# Designing a minibinder against a cupin barrel

A loop leucine stands out at this site, touched by both the first and third helices of the starting binder. It belongs to our target, the Cupin 2 conserved barrel domain-containing protein from Leucobacter sp. 7(1).

Target sequence: MGAAPPRVIGATPVAPPAGHTGKPDQISPTKGTMTLISLPTLHEELRAEAEAAGTPLARRHITAGARLQQLAIWLPAGGVLPEHGNPGEARLHILSGQVRFIEIGAERTHTLVAGDLFAVPDALHRVEADTESLLLLSFVPGAELHTPA

Starting minibinder, 71 residues: SPEDEEELRRAYREVNRAFFRLFLNPNEEQRERAIRALDTFLDILRRHFRNSPDYRRIYRGYERVRERLAQ

Predicted complex (target, then binder):
């Protein structure tokens, strides 16, 4: 476990964690064709969008398909994706960074890191970023959701 | 009772649906719908499930969500 300092230090200065006191961001429209997506470019664009708008996070629709929907989400270190439900069948892919996925009303928290692909449970949840993070949410809306036991 | 459990399941599904709609389109109307869905779910829990295992933890968890949303 050789220990270069965590990159968290570099993620701190730009987007304060207190962004949760502001209004939620709007989901930006897809730019140009969606055939090829550059992850480094997407990351830079979403960070810049949040900084320019002064929002606590930034989100973008990537896929305009008839069934499959994909949403990219950028969070600063300490940022939070507020409570939301499962949209149906959904997968969360961590493209960059580290986050905690927190199920409401349960004692379950999942630490997710870059490269992880997570099947979103049928539960109300929130996401808290430990470091600046880029997430991809892929979902097919309209599936019946399970109730908590 | 099975009837109370079904009522709770329906209320829970509406919470999830309302919060996802709010997540996609943050606005006052969707925020108010999410609060109403939470209030219905919390009321059913309190009236019919107060003695259930984990009641206090579940109720308090969703109550905190309502508090954050109402601010």

That leucine is target L124. Target residues are always marked as such; all others are the binder's. Every structure and outcome here is computed, not measured.

## Helix 1 and the target's strands

Does the mutant combining F23Y in helix 1 with R57L in helix 3 bind more tightly than the starting design?

Prediction: No, binding is far weaker. Originally, F23 nestles among target R59, L71, L81 and H84, its backbone hydrogen-bonded to that arginine, while R57 bonds to the backbone of target G105. The mutant cannot be placed reliably, and neither mutation can be singled out.

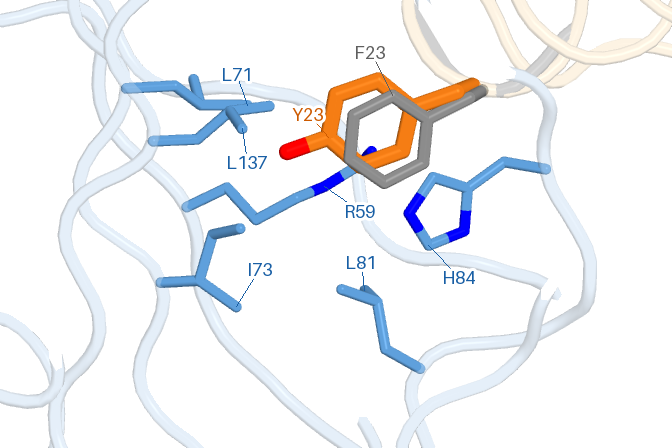
F23Y is overlaid on the earlier pose, with the old side chain gray, the new one orange and target residues including R59, L71 and L81 blue. Only one of the repeated predictions is pictured each time, with dashes for its possible hydrogen bonds; the discussion ignores those that don't recur across predictions.

Suppose we need a binder at least as good as the running best. Does F19M in helix 1 with E63K in helix 3 clear that bar?

Prediction: Yes, and surpasses it. M19 touches target E83, H84 and L124 as phenylalanine does, and position 63 has no lasting contact either way. The binder shifts, Y62 replaces Y12 in bonding to the target L124 backbone, and R17 meets target L145. Flexible methionine may ease the fit, though its share is unknown. Both mutations carry forward.

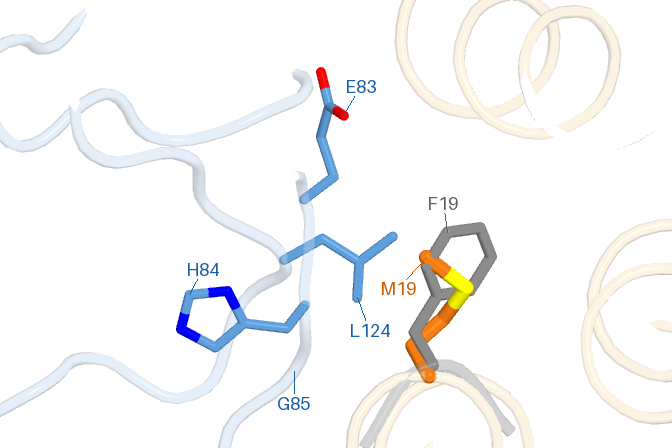
F19M is shown with target E83, H84 and L124.

Does L24M in helix 1, with S52D in a loop, undermine the running best?

Prediction: No, it keeps pace. L24 only grazes target R59 and L71. In a shifted pose, M24 reaches target I27 and Y12 reaches target I9, while position 52 stays uninvolved. New contacts need not bring a gain, and neither mutation is kept.

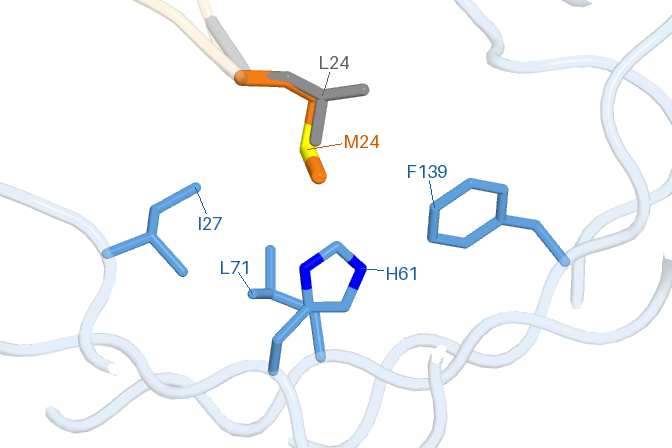
L24M appears in the new pose near target I27 and L71.

## The target's glutamates and loop leucines

True or false: R21M in helix 1 with R68F in helix 3 would favor binding.

Prediction: False; the pair strongly disfavors it. R21 hydrogen-bonds to the backbone of target H146, and R68 forms a salt bridge with target E83. After a shift, M21 rests against target L145 and F68 merely brushes target V14. Either lost polar interaction could explain the decline.

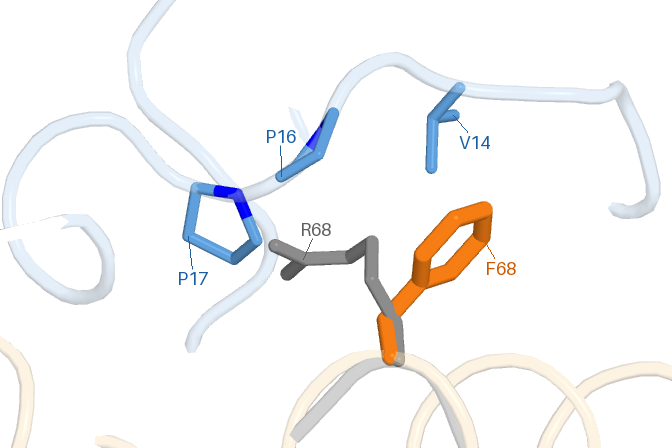
R68F appears in the new pose with target V14, P16 and P17.

Do V15I and R17E, both in helix 1, tighten binding?

Prediction: No, binding is weaker. Either side chain at 15 touches target L124. R17, however, leans on target L145 and bonds to the target E144 backbone, whereas E17 finds no steady partner. Repulsion between the glutamates is plausible, but the extra bulk at 15 may also matter.

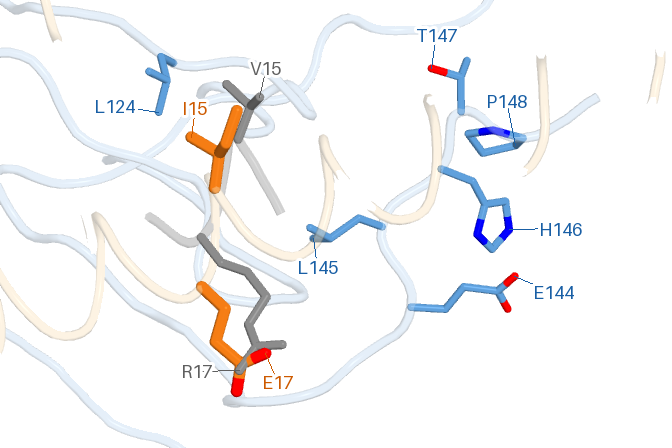
V15I and R17E are shown with target L124, E144 and L145.

Is the helix 3 mutant Y62Q at least as good as the running best?

Prediction: No, it falls short. Y62 lies against target I104 and L124 and bonds to the latter's backbone. Q62 still touches that leucine but loses the isoleucine, and the hydrogen bond passes to Y12. A ring probably covers this hydrophobic patch better than a flexible amide does.

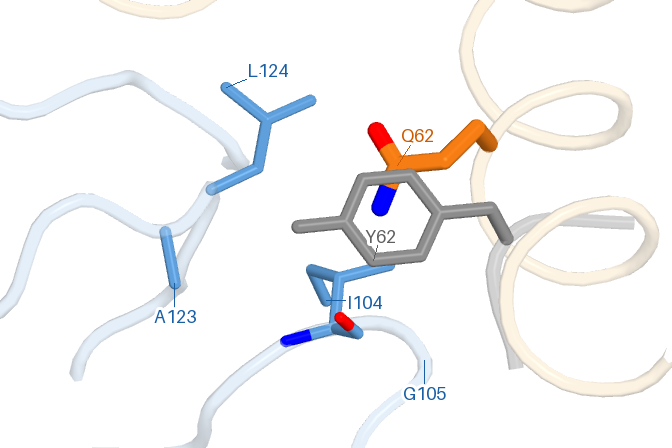
Y62Q is shown beside target I104 and L124.

Do R36G in helix 2 and R68K in helix 3 undermine what the running best does well?

Prediction: No, they build on it. K68 preserves arginine's salt bridge with target E83, and position 36 makes no stable contact before or after. The pose shifts and R17 loses its packing against target L145. These contacts do not explain the gain. Both mutations carry forward.

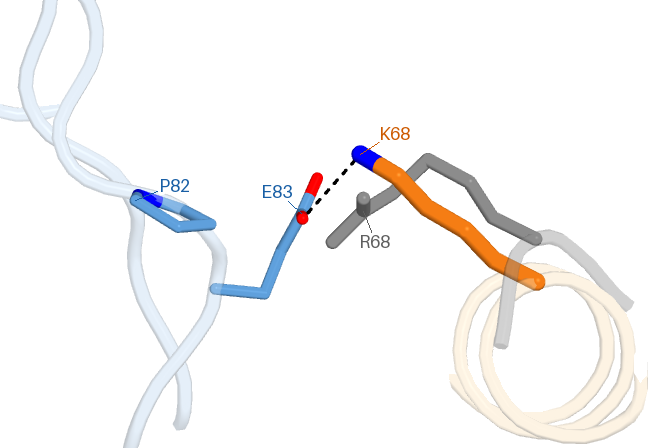
R68K is shown with target P82 and E83.

True or false: Y62H would favor binding relative to the running best.

Prediction: True. Histidine keeps tyrosine's contacts with target I104 and L124. It gives up the hydrogen bond to the target L124 backbone, which Y12 takes over as it leaves target D122 for A123. The same handover occurs with Y62Q, so the advantage may lie in a compact ring that still covers the patch. Y62H is kept.

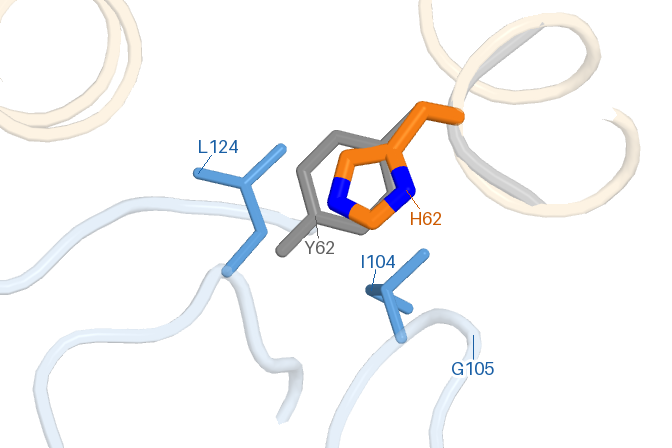
Y62H appears in the new pose with target I104, G105 and L124.

## The contact face of helix 1

Does the F20I mutant bind more tightly than the running best?

Prediction: No, it binds far more weakly. F20 reaches past target G85 and P87 to the target's strand residues L137 and F139. I20 keeps the loop contacts and adds target L145 but misses the strand, while V15 and H62 lose target L124. The branched side chain is probably too short.

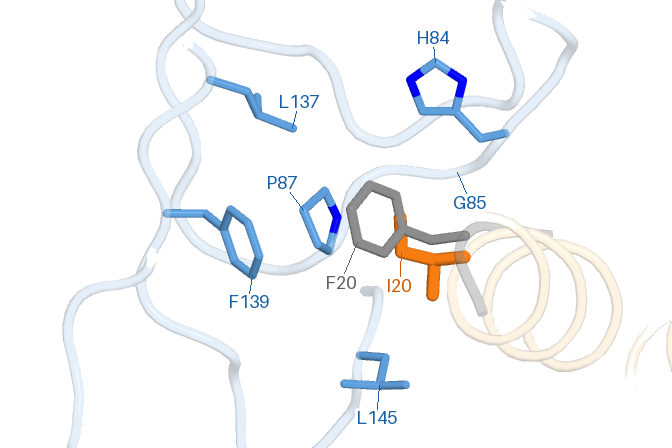
F20I is shown with target P87, L137, F139 and L145.

Does R13I with V15Y, both in helix 1, at least match the running best?

Prediction: No, it falls far short. Beforehand, R13 has no steady partner and V15 sits against target L124. The mutant has no dependable modelled pose. Tyrosine may crowd a space that suits valine, but R13I cannot be cleared of blame.

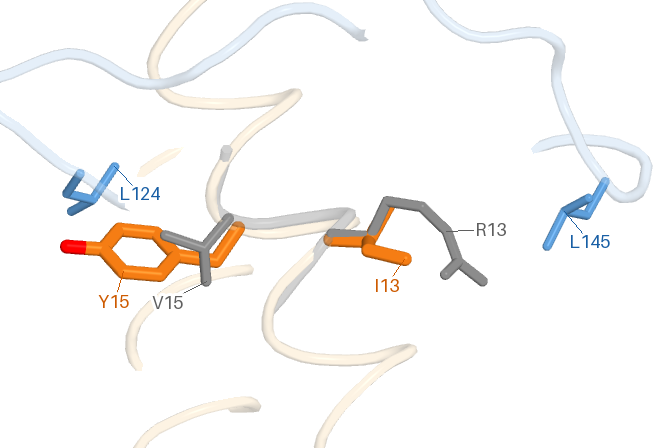
R13I and V15Y are overlaid on the earlier pose near target L124 and L145.

Do F20Y and F23L together undermine the running best?

Prediction: Yes, severely. Y20 retains target P87 and F139 but loses target G85 and L137. L23 keeps its backbone bond to target R59 and touches target L81, P82 and H84, yet no longer packs against target R59 or L71. Poorer hydrophobic packing at either position could contribute.

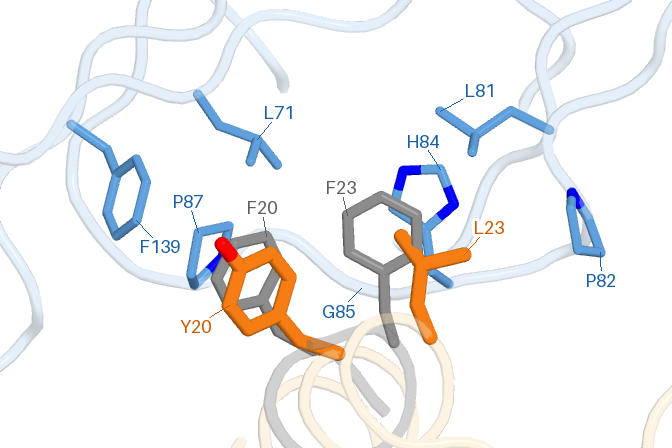
F20Y and F23L are shown with target L71, L81, P87 and F139.

True or false: Y12H with R17S, both in helix 1, would favor binding.

Prediction: False; they disfavor it. H12 touches target D122, abandoning tyrosine's contact with target A123 and its bond to the target L124 backbone. S17 loses arginine's light touch on the loops. As the binder moves, N16 trades its backbone partner, target N86, for a bond to target D122, and H62 leaves target I104. The cost may be spread across this rearrangement.

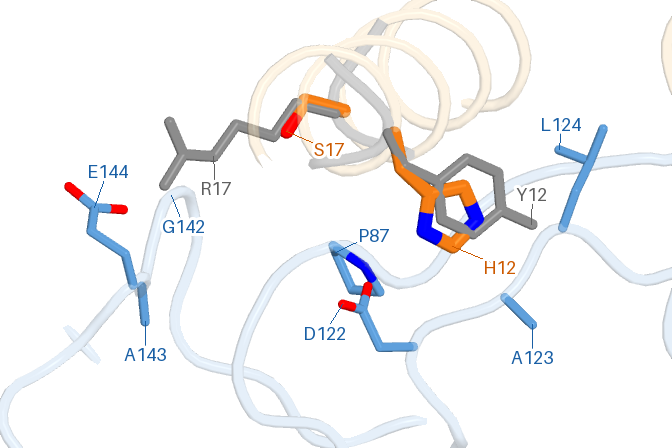
Y12H and R17S are shown with target D122, A123, L124 and E144.

Does F20Y alone tighten binding?

Prediction: No, binding is much weaker. In a shifted pose, Y20 still meets target G85, P87 and F139 but loses target L137. The added hydroxyl probably suits this hydrophobic spot poorly. F20Y is thus costly by itself, which leaves the effect of F23L unknown.

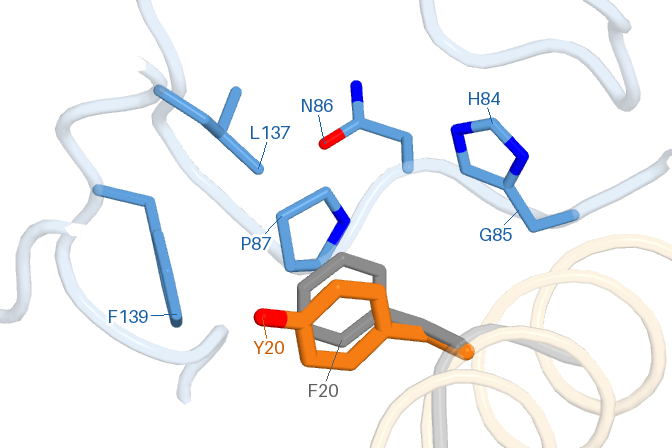
F20Y is shown with target G85, P87, L137 and F139.

## The flanking loops and helix 3

Does R17K in helix 1 meet the standard of the running best?

Prediction: Yes, it matches it. R17 skims target N86, P87 and G142 through L145, while K17 skims only target N86. Both are positively charged, and those glancing contacts seem dispensable. With no predicted gain, R17 stays.

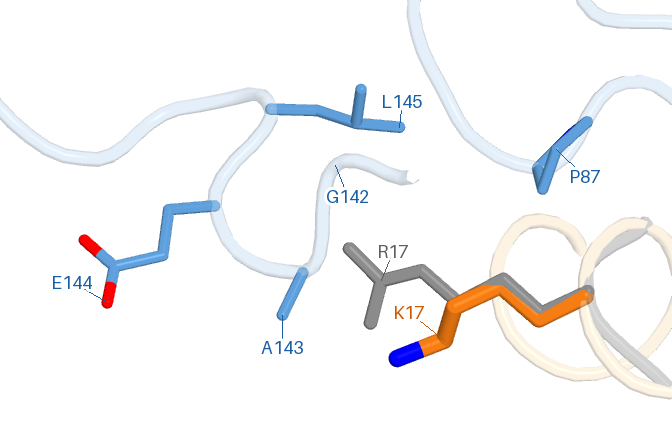
R17K is shown near target P87, E144 and L145.

Does R17E combined with H62R undermine the running best?

Prediction: Yes, badly. E17 merely grazes target G142, and R62 keeps target L124 but loses target I104. In the shifted pose, Y12 and N16 lose their bonds to the backbone of target L124 and N86, respectively. The acid at 17 and the missing ring at 62 both echo earlier setbacks, though their shares cannot be separated.

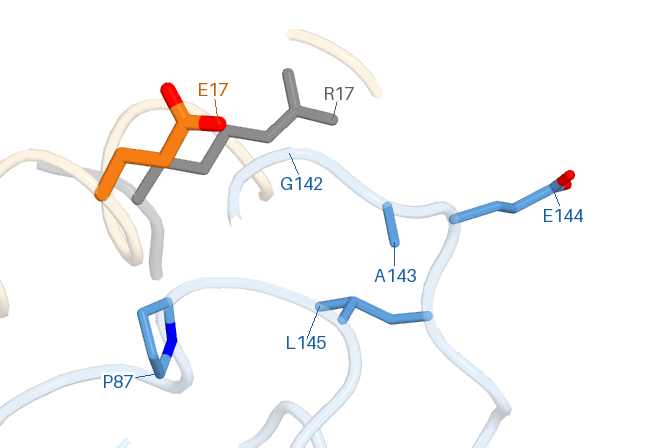
R17E is shown near target G142, E144 and L145.

True or false: V65T in helix 3 would favor binding.

Prediction: False; it disfavors binding. V65 touches target E83 and I104. As the pose shifts, T65 keeps the glutamate but exchanges the isoleucine for target L124. Threonine resembles valine in shape, so its polarity beside this hydrophobic patch is the likely problem.

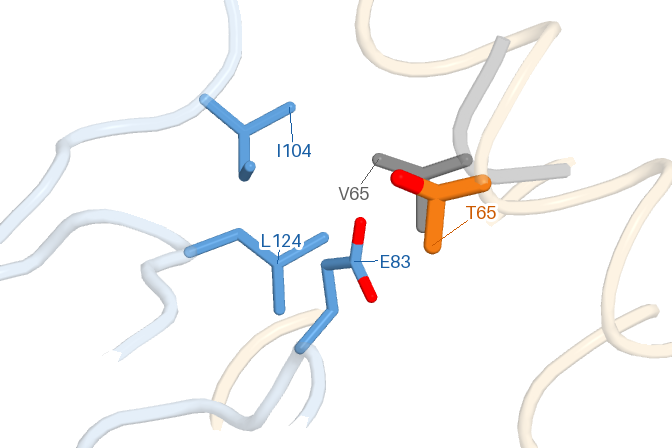
V65T is shown with target E83, I104 and L124.

## The interface as a whole

The overall best carries F19M, R36G, Y62H, E63K and R68K. It is predicted to bind far better than the start, with a confidently modelled interface.

Final sequence: SPEDEEELRRAYREVNRAMFRLFLNPNEEQRERAIGALDTFLDILRRHFRNSPDYRRIYRGHKRVREKLAQ

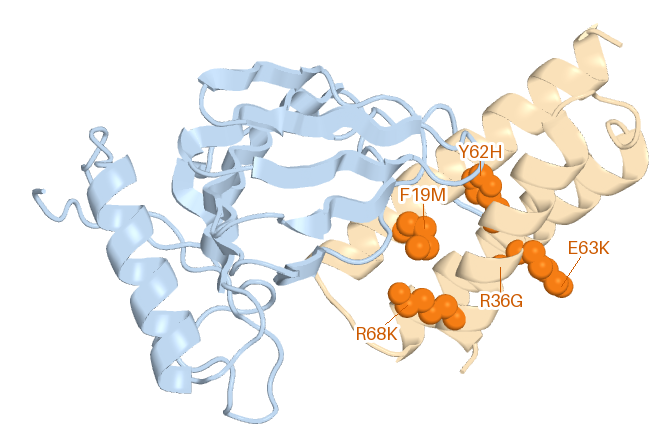
The final complex shows the target in pale blue, the binder in pale orange and the mutated side chains as orange spheres.

What does this target want? On helix 1, the predictions favor phenylalanine at 20, reaching target L137 and F139. With less direct evidence, they favor F23 against the strands, M19 and a small hydrophobic residue at 15 beside target L124, and Y12 and N16 hydrogen-bonding to the target's backbone. Arginine or lysine serves at 17.

On helix 3, they favor a ring at 62, preferably histidine, and nonpolar valine at 65, both against target I104, plus a positive charge at 68 facing target E83.

They argue against isoleucine or tyrosine at 20, glutamine at 62 and threonine at 65. Paired mutations also cast suspicion on bulk at 15, an acid at 17 and loss of the salt bridge at 68.